The target is a MazG nucleotide pyrophosphohydrolase domain-containing protein from Actinomycetes.

Target sequence: MSDDLARLVEVMDRLRSPGGCAWDAEQTHETLIKHALEEAYELAEAVETGSREDLREELGDVLLQVVFHARVAQDHAEDPFGIDDIARGVADKARRAPPPRVCRWR

Starting minibinder: DNFDKDKFLDNPDAAIAYFDILFKALRELKKARGNPEATKAVMEKAYKELREVMKEQGYSEKAIKQAIEEVSARFEKFVRRLNQ

Predicted structure:
């Protein structure tokens, strides 16, 4: 994991931890879904307009949603998982999958 | 009295319908680039669809108008950026 990605994960951890942000600490997977959908839509807008600055910003917002969900998932009492588990699962799937529409070509 | 977007989108069926409307409109607005009449037609279609979704869920005409105004502002911003 790059130093910058690790820093983002650490920032999210601090925001959800005691002494952080009450709003972030109160979120659940369910309350976050509408925000994830909103960021996906804004990413689509940025792609359609061709603004490189907006694209970078919206990709960051989408990334934050994944990191947020991963941090929430760590708090599950019986089956916790985190960002590394998510990344490993996707990386393993991409290696085993038949030629996917996104990974093996343009 | 006022449209509460966060509460509206907490209903999963509402959220799916809302973003389906927006994503479809986005594609059509890009195709309508440079054509004000086509652009207006795309927007009006999206407003009609949003109104239908919100009426089915029991929202007042006041709340529906506020939601349409918000979506209109989003579409106008997108069209401005698309045309630069």
């Amino acid at each position: 994991m790059s130093d910058d990605l690790a820093r983002l994960v650490e920032v999210m951890d601090r925001l959800r931890s005691p002494g952080g942000c009450a709003w972030d600490a109160e979120q659940t997977h369910e309350t976050l879904i509408k925000h994830a959908l909103e960021e996906a839509y804004e990413l689509a807008e940025a792609v359609e307009t061709g603004s490189r600055e907006d694209l970078r910003e919206e990709l960051g917002d989408v990334l934050l949603q994944v990191v947020f969900h991963a941090r929430v998932a760590q708090d599950h009492a019986e089956d916790p998982f985190g960002i590394d588990d998510i990344a490993r699962g996707v990386a393993d799937k991409a290696r085993r999958a038949p030629p996917p529409r996104v990974c093996r070509w343009r | 009295d006022n449209f509460d977007k966060d509460k509206f989108l907490d209903n999963p069926d509402a959220a799916i319908a809302y973003f389906d409307i927006l994503f479809k409109a986005l594609r059509e607005l890009k195709k309508a680039r440079g054509n004000p009449e086509a652009t207006k037609a795309v927007m009006e279609k999206a407003y009609k669809e949003l109104r239908e979704v919100m009426k089915e869920q029991g929202y007042s005409e006041k709340a529906i108008k506020q939601a349409i105004e918000e979506v209109s502002a989003r579409f106008e911003k997108f069209v401005r950026r698309l045309n630069q």

Every structure and outcome here comes from a computational model, so the effects are plausible but untested predictions.

What happens when the starting binder takes D6→Y and L22→M? The pair is predicted to be neutral, and the starting design remains the incumbent. In the binder's first helix, D6 rests against the target's K34, while Y6 makes a backbone hydrogen bond to it. In the second helix, M22 lies against target Y41 as the leucine did. Binder P12 and A15 pick up contacts while F23 and L26 shed some, so gains and losses may cancel.

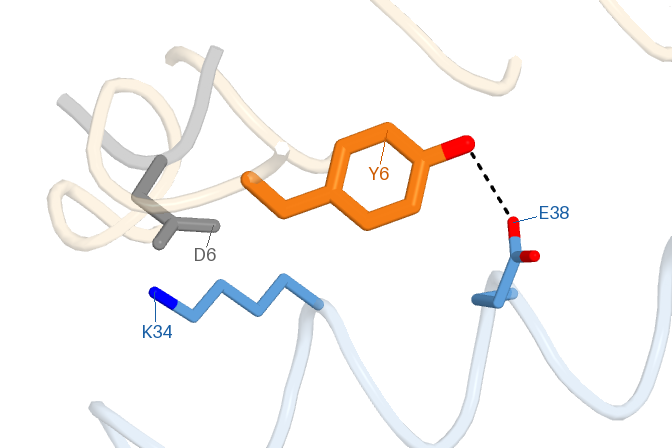
D6→Y beside target K34 and E38, with the old side chain gray, the new one orange and target residues blue. Each close-up shows one of several predicted models, with close polar atoms joined by dashes; the text follows the consensus of the predictions, so the two can differ.

How does the binder take F19→M with F75→Y? The prediction is strongly deleterious. Binder F19, in the second helix, spreads across target L37, E38 and Y41, while F75, in the fourth, only grazes Y41. The model cannot place this variant reliably. Methionine may be a poor substitute for the broad ring at 19, though either mutation could be responsible.

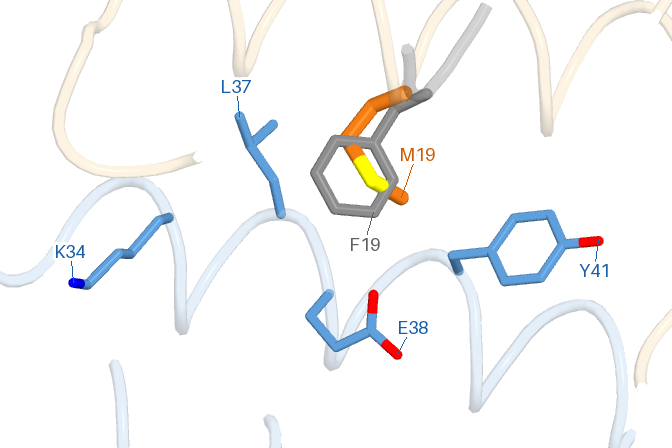
F19→M with target K34, L37, E38 and Y41.

What about L22→I and F75→V? This step is predicted to be strongly deleterious, and no dependable complex emerges. Both positions sit near target Y41, with only L22 firmly against it. Isoleucine and valine branch close to the backbone and suit helices less well, which might disturb that surface.

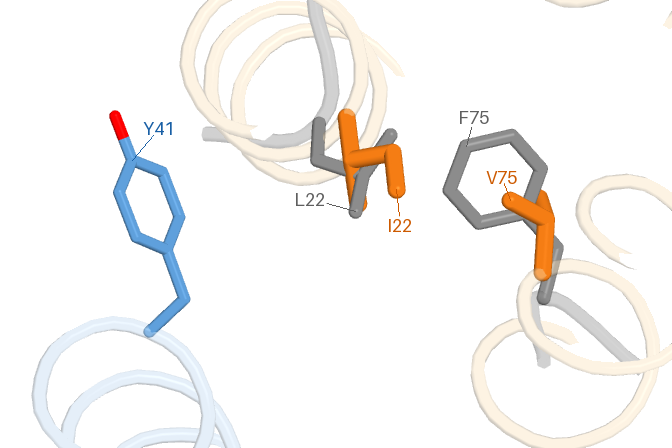
L22→I and F75→V around target Y41.

How does L22→M fare alongside L26→R? Together they are predicted to be highly deleterious, leaving the binder's placement uncertain. Binder L26, a turn beyond L22, nestles among target Y41, A44, E45 and E48. Since M22 was tolerated in the first step, suspicion falls on arginine. Despite the glutamates nearby, a charged group may fit poorly over the tyrosine ring and alanine.

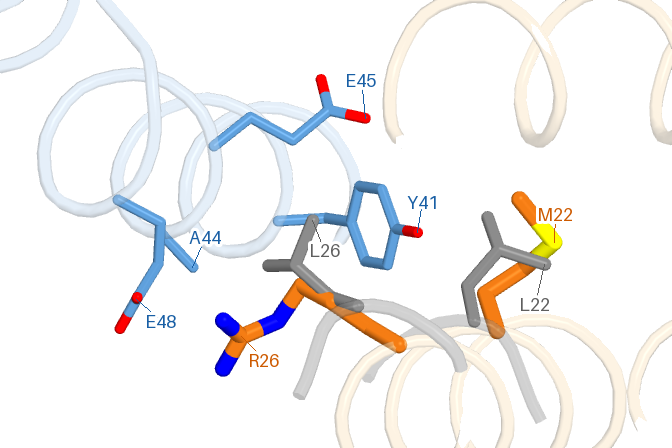
L26→R and L22→M near target Y41, A44, E45 and E48.

What do D6→N and L26→Y do? The predicted effect is severely deleterious, with no clear docking arrangement. Asparagine removes a negative charge beside target K34, and tyrosine puts a rigid ring where leucine fitted against Y41 and A44. Crowding at 26 is one possible cause, but the mutations are not tested separately.

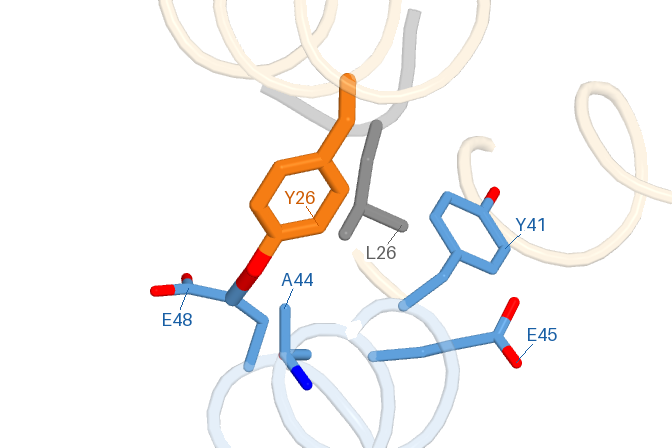
L26→Y with target Y41, A44, E45 and E48.

What if the first helix takes both K5→R and D6→Y? This is predicted to be strongly deleterious. In the incumbent, K5 forms a salt bridge with target E38 and D6 touches target K34, but the variant has no trustworthy bound structure. Arginine keeps the charge and Y6 was tolerated earlier, so the old contacts offer no simple explanation.

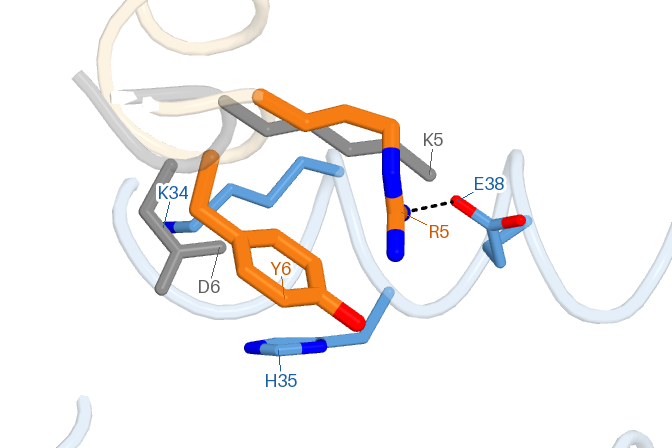
D6→Y and K5→R near target K34, H35 and E38.

How do L26→A and K30→N affect the second helix? They are predicted to be deleterious. Where leucine filled the space along the target's helix, alanine just brushes Y41. Binder K30 had lain against target E48 and formed a salt bridge with it, whereas N30 offers only a hydrogen bond. Less buried surface and a lost charge pair could both contribute.

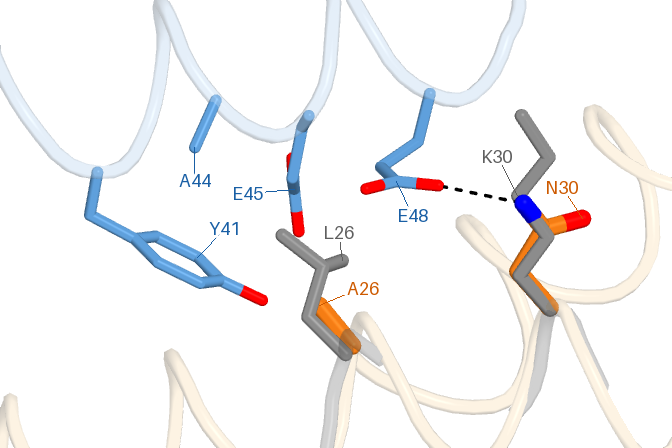
L26→A and K30→N facing target Y41, A44, E45 and E48.

What does F75→N do alone? It is predicted to be strongly deleterious, and the model no longer settles on a binding position. Binder F75 hardly reaches target Y41, so direct contact does not explain the size of the loss. In this sequence the ring may help support neighboring binder side chains.

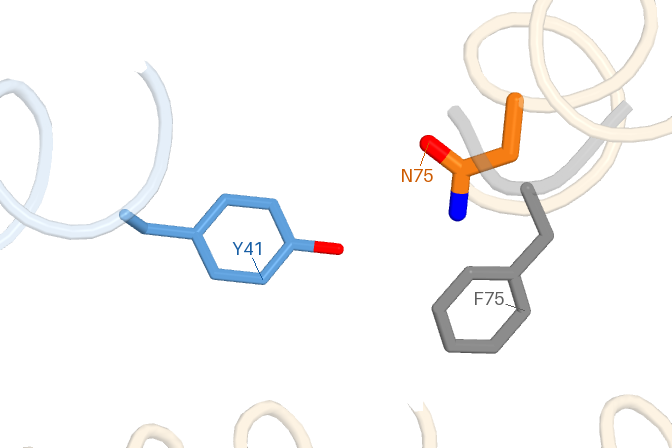
F75→N near target Y41, with the variant laid onto the incumbent's pose.

What comes of L26→A with F78→R? The prediction is deleterious, with the docking left unresolved. Binder F78, in the fourth helix, lies over target E45, E48 and T49. Arginine could in principle pair with those glutamates, but it gives up the flat nonpolar ring. With position 26 also cut short, the two effects cannot be separated.

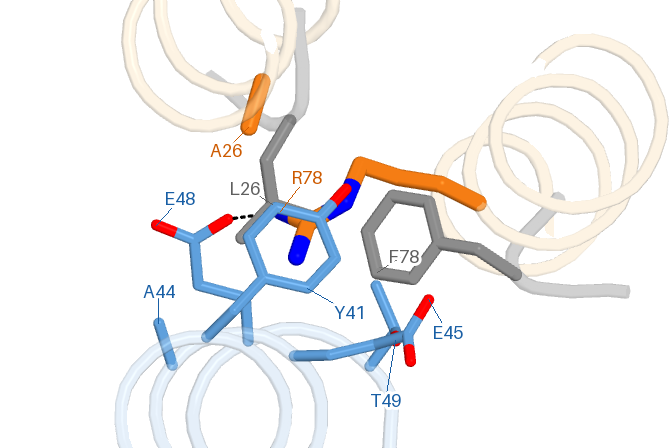
F78→R and L26→A with target Y41, A44, E45, E48 and T49.

And L26→G with F78→Y? This step is also predicted to be deleterious, and its bound structure is uncertain. Tyrosine preserves the ring that faced target E45, E48 and T49. Glycine removes the side chain that met Y41 and A44 and tends to loosen helices, making it the likelier cause, though not a proven one.

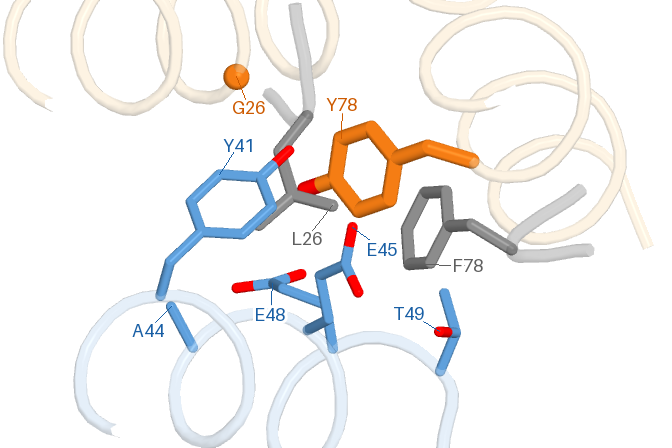
L26→G and F78→Y with target Y41, A44, E45, E48 and T49.

How does the design respond to L26→M and R81→N? The pair is predicted to be beneficial, and this variant becomes the incumbent. Binder M26 keeps leucine's contacts with target Y41, A44 and E45, though not E48. In the fourth helix, R81's salt bridge to target D54 disappears, while N81 and neighboring L82 settle against target T49. Elsewhere, binder D6 trades packing on K34 for a backbone hydrogen bond, F23 leaves A44 and F78 leaves E45. A flexible methionine and a shorter residue at 81 may let the helices seat differently, but neither can take sole credit.

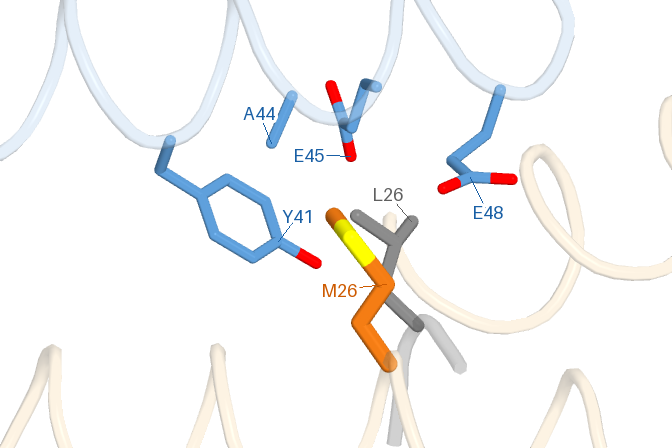
L26→M against target Y41, A44, E45 and E48.

What does F19→Y do to the new incumbent? The mutation is predicted to be beneficial and is carried forward. The ring still covers target L37, E38 and Y41, and tyrosine adds a hydrogen bond to E38, while binder K5 loses its salt bridge to that glutamate. Tyrosine probably suits this mixed patch because one side chain supplies both nonpolar cover and a partner for the carboxylate.

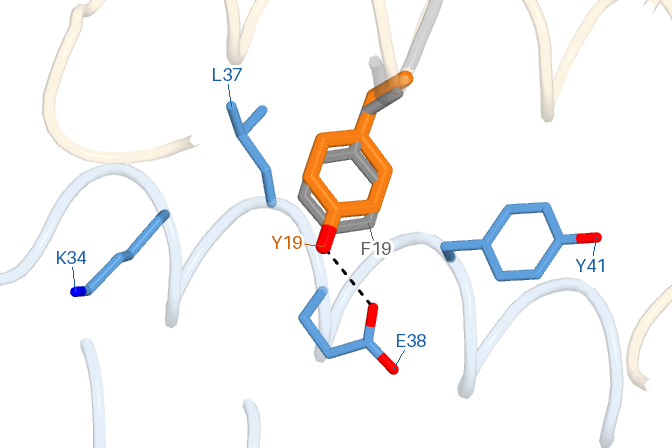
F19→Y with target K34, L37, E38 and Y41.

What follows from Y19→D with L22→W? A strongly deleterious effect is predicted, with no reliable fit to the target. Aspartate removes the ring covering target L37 and Y41, and puts a negative charge near E38 in place of a hydrogen bond donor. Tryptophan adds considerable bulk where L22 met Y41. Either could spoil the fit.

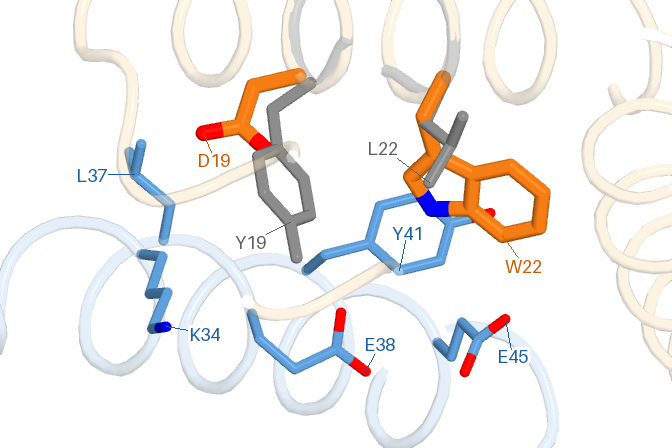
Y19→D and L22→W, laid onto the incumbent's pose, with target K34, L37, E38, Y41 and E45.

How do I16→Y and F75→N fare together? They are predicted to be beneficial, and both join the incumbent. Binder I16, in the second helix, had no consistent contact with the target, but Y16 reaches I33 and L37. N75 skims target Y41 much as phenylalanine did. The added hydrophobic contact is the natural explanation, though Y16 is never tested alone. F75→N was strongly deleterious in the starting sequence, so its effect may depend on Y16 or on the mutations adopted since.

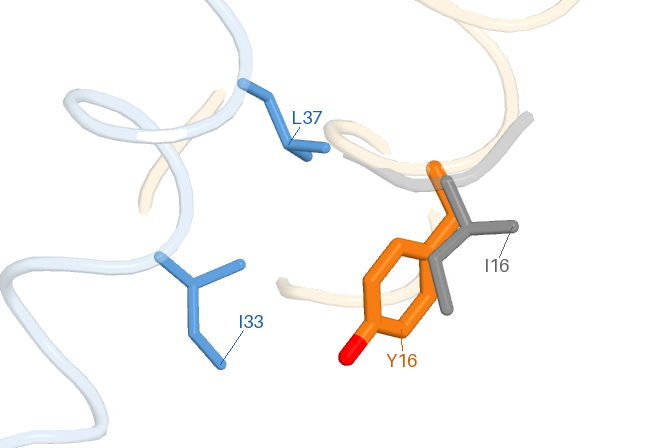
I16→Y beside target I33 and L37.

What is the effect of L9→Q, in the first helix? It is predicted to be deleterious. Glutamine lies against target K34 just as leucine did, and binder A15 gains a contact there too, so the contacts alone do not explain the decline. Leucine may be the better match for the nonpolar stem of the lysine side chain.

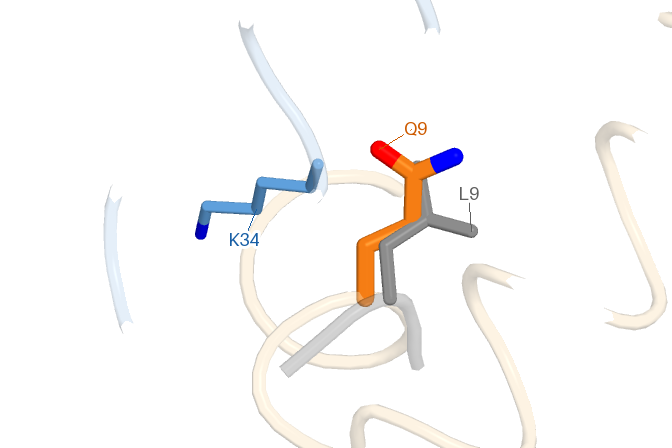
L9→Q next to target K34.

What happens with M26→E and R74→W? The pair is predicted to be severely deleterious, and the model finds no convincing complex. Glutamate brings a negative charge close to target E45 and E48, where methionine provided nonpolar packing. In the fourth helix, R74 had formed a salt bridge with target E38 while leaning on Y41, and tryptophan cannot supply that charge. Both changes plausibly clash with this acidic surface.

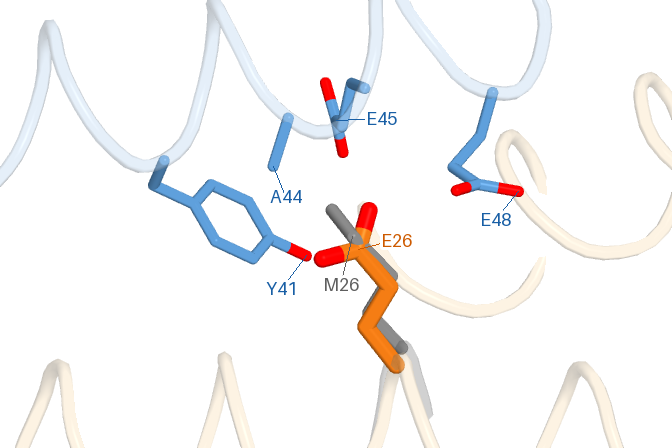
M26→E among target Y41, A44, E45 and E48.

What if Y19→F and N81→R restore two starting residues? The step is predicted to be deleterious, so the incumbent stands. Binder F19 retains the packing on target L37, E38 and Y41 but loses the hydrogen bond, and K5 resumes its salt bridge with E38. R81 touches target T49 without recovering its link to D54. This agrees with the earlier gain from tyrosine at 19, although position 81 may contribute.

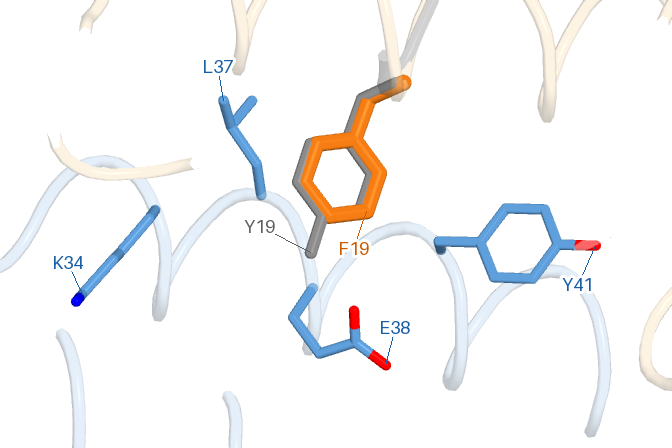
Y19→F with target K34, L37, E38 and Y41.

The best design carries I16→Y, F19→Y, L26→M, F75→N and R81→N. It is predicted to be a large improvement on the start, with a confidently modelled interface.

Final sequence: DNFDKDKFLDNPDAAYAYYDILFKAMRELKKARGNPEATKAVMEKAYKELREVMKEQGYSEKAIKQAIEEVSARNEKFVRNLNQ

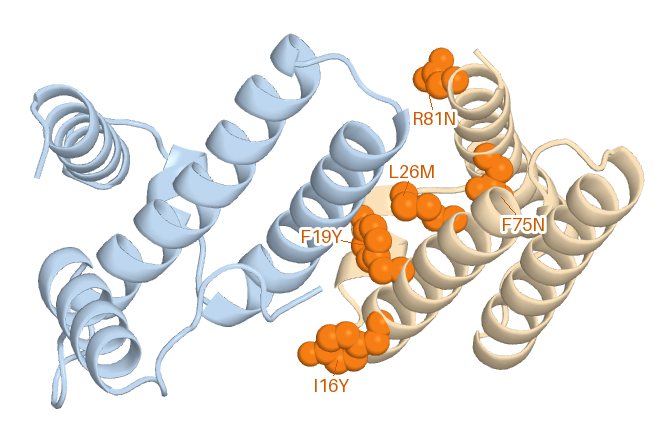
The final complex, with the target pale blue, the binder pale orange and the side chains that differ from the start as orange spheres.

The predictions favor a binder that covers the target's helical surface from I33 to T49 with nonpolar side chains and offers polar partners to its charges. The binder's second helix carries much of this. Tyrosine at 19 has the clearest support, covering target L37 and Y41 while hydrogen bonding to E38. Y16 extends the cover to I33, and L22, F23 and a medium-sized hydrophobic residue at 26, methionine in the best design, gather around Y41.

Around that core, the favored design keeps binder L9 and D10 against target K34, positive charges at 30 and 74 for target E48 and E38, and F78, N81 and L82 around target T49. The predictions argue against a polar replacement for L9, against losing the ring at 19, and against tiny, charged or bulky aromatic residues at 26, though the last two lessons rest on paired mutations. Position 75 calls for caution: it scarcely meets the target, yet asparagine there appears in both a large predicted loss and the best design.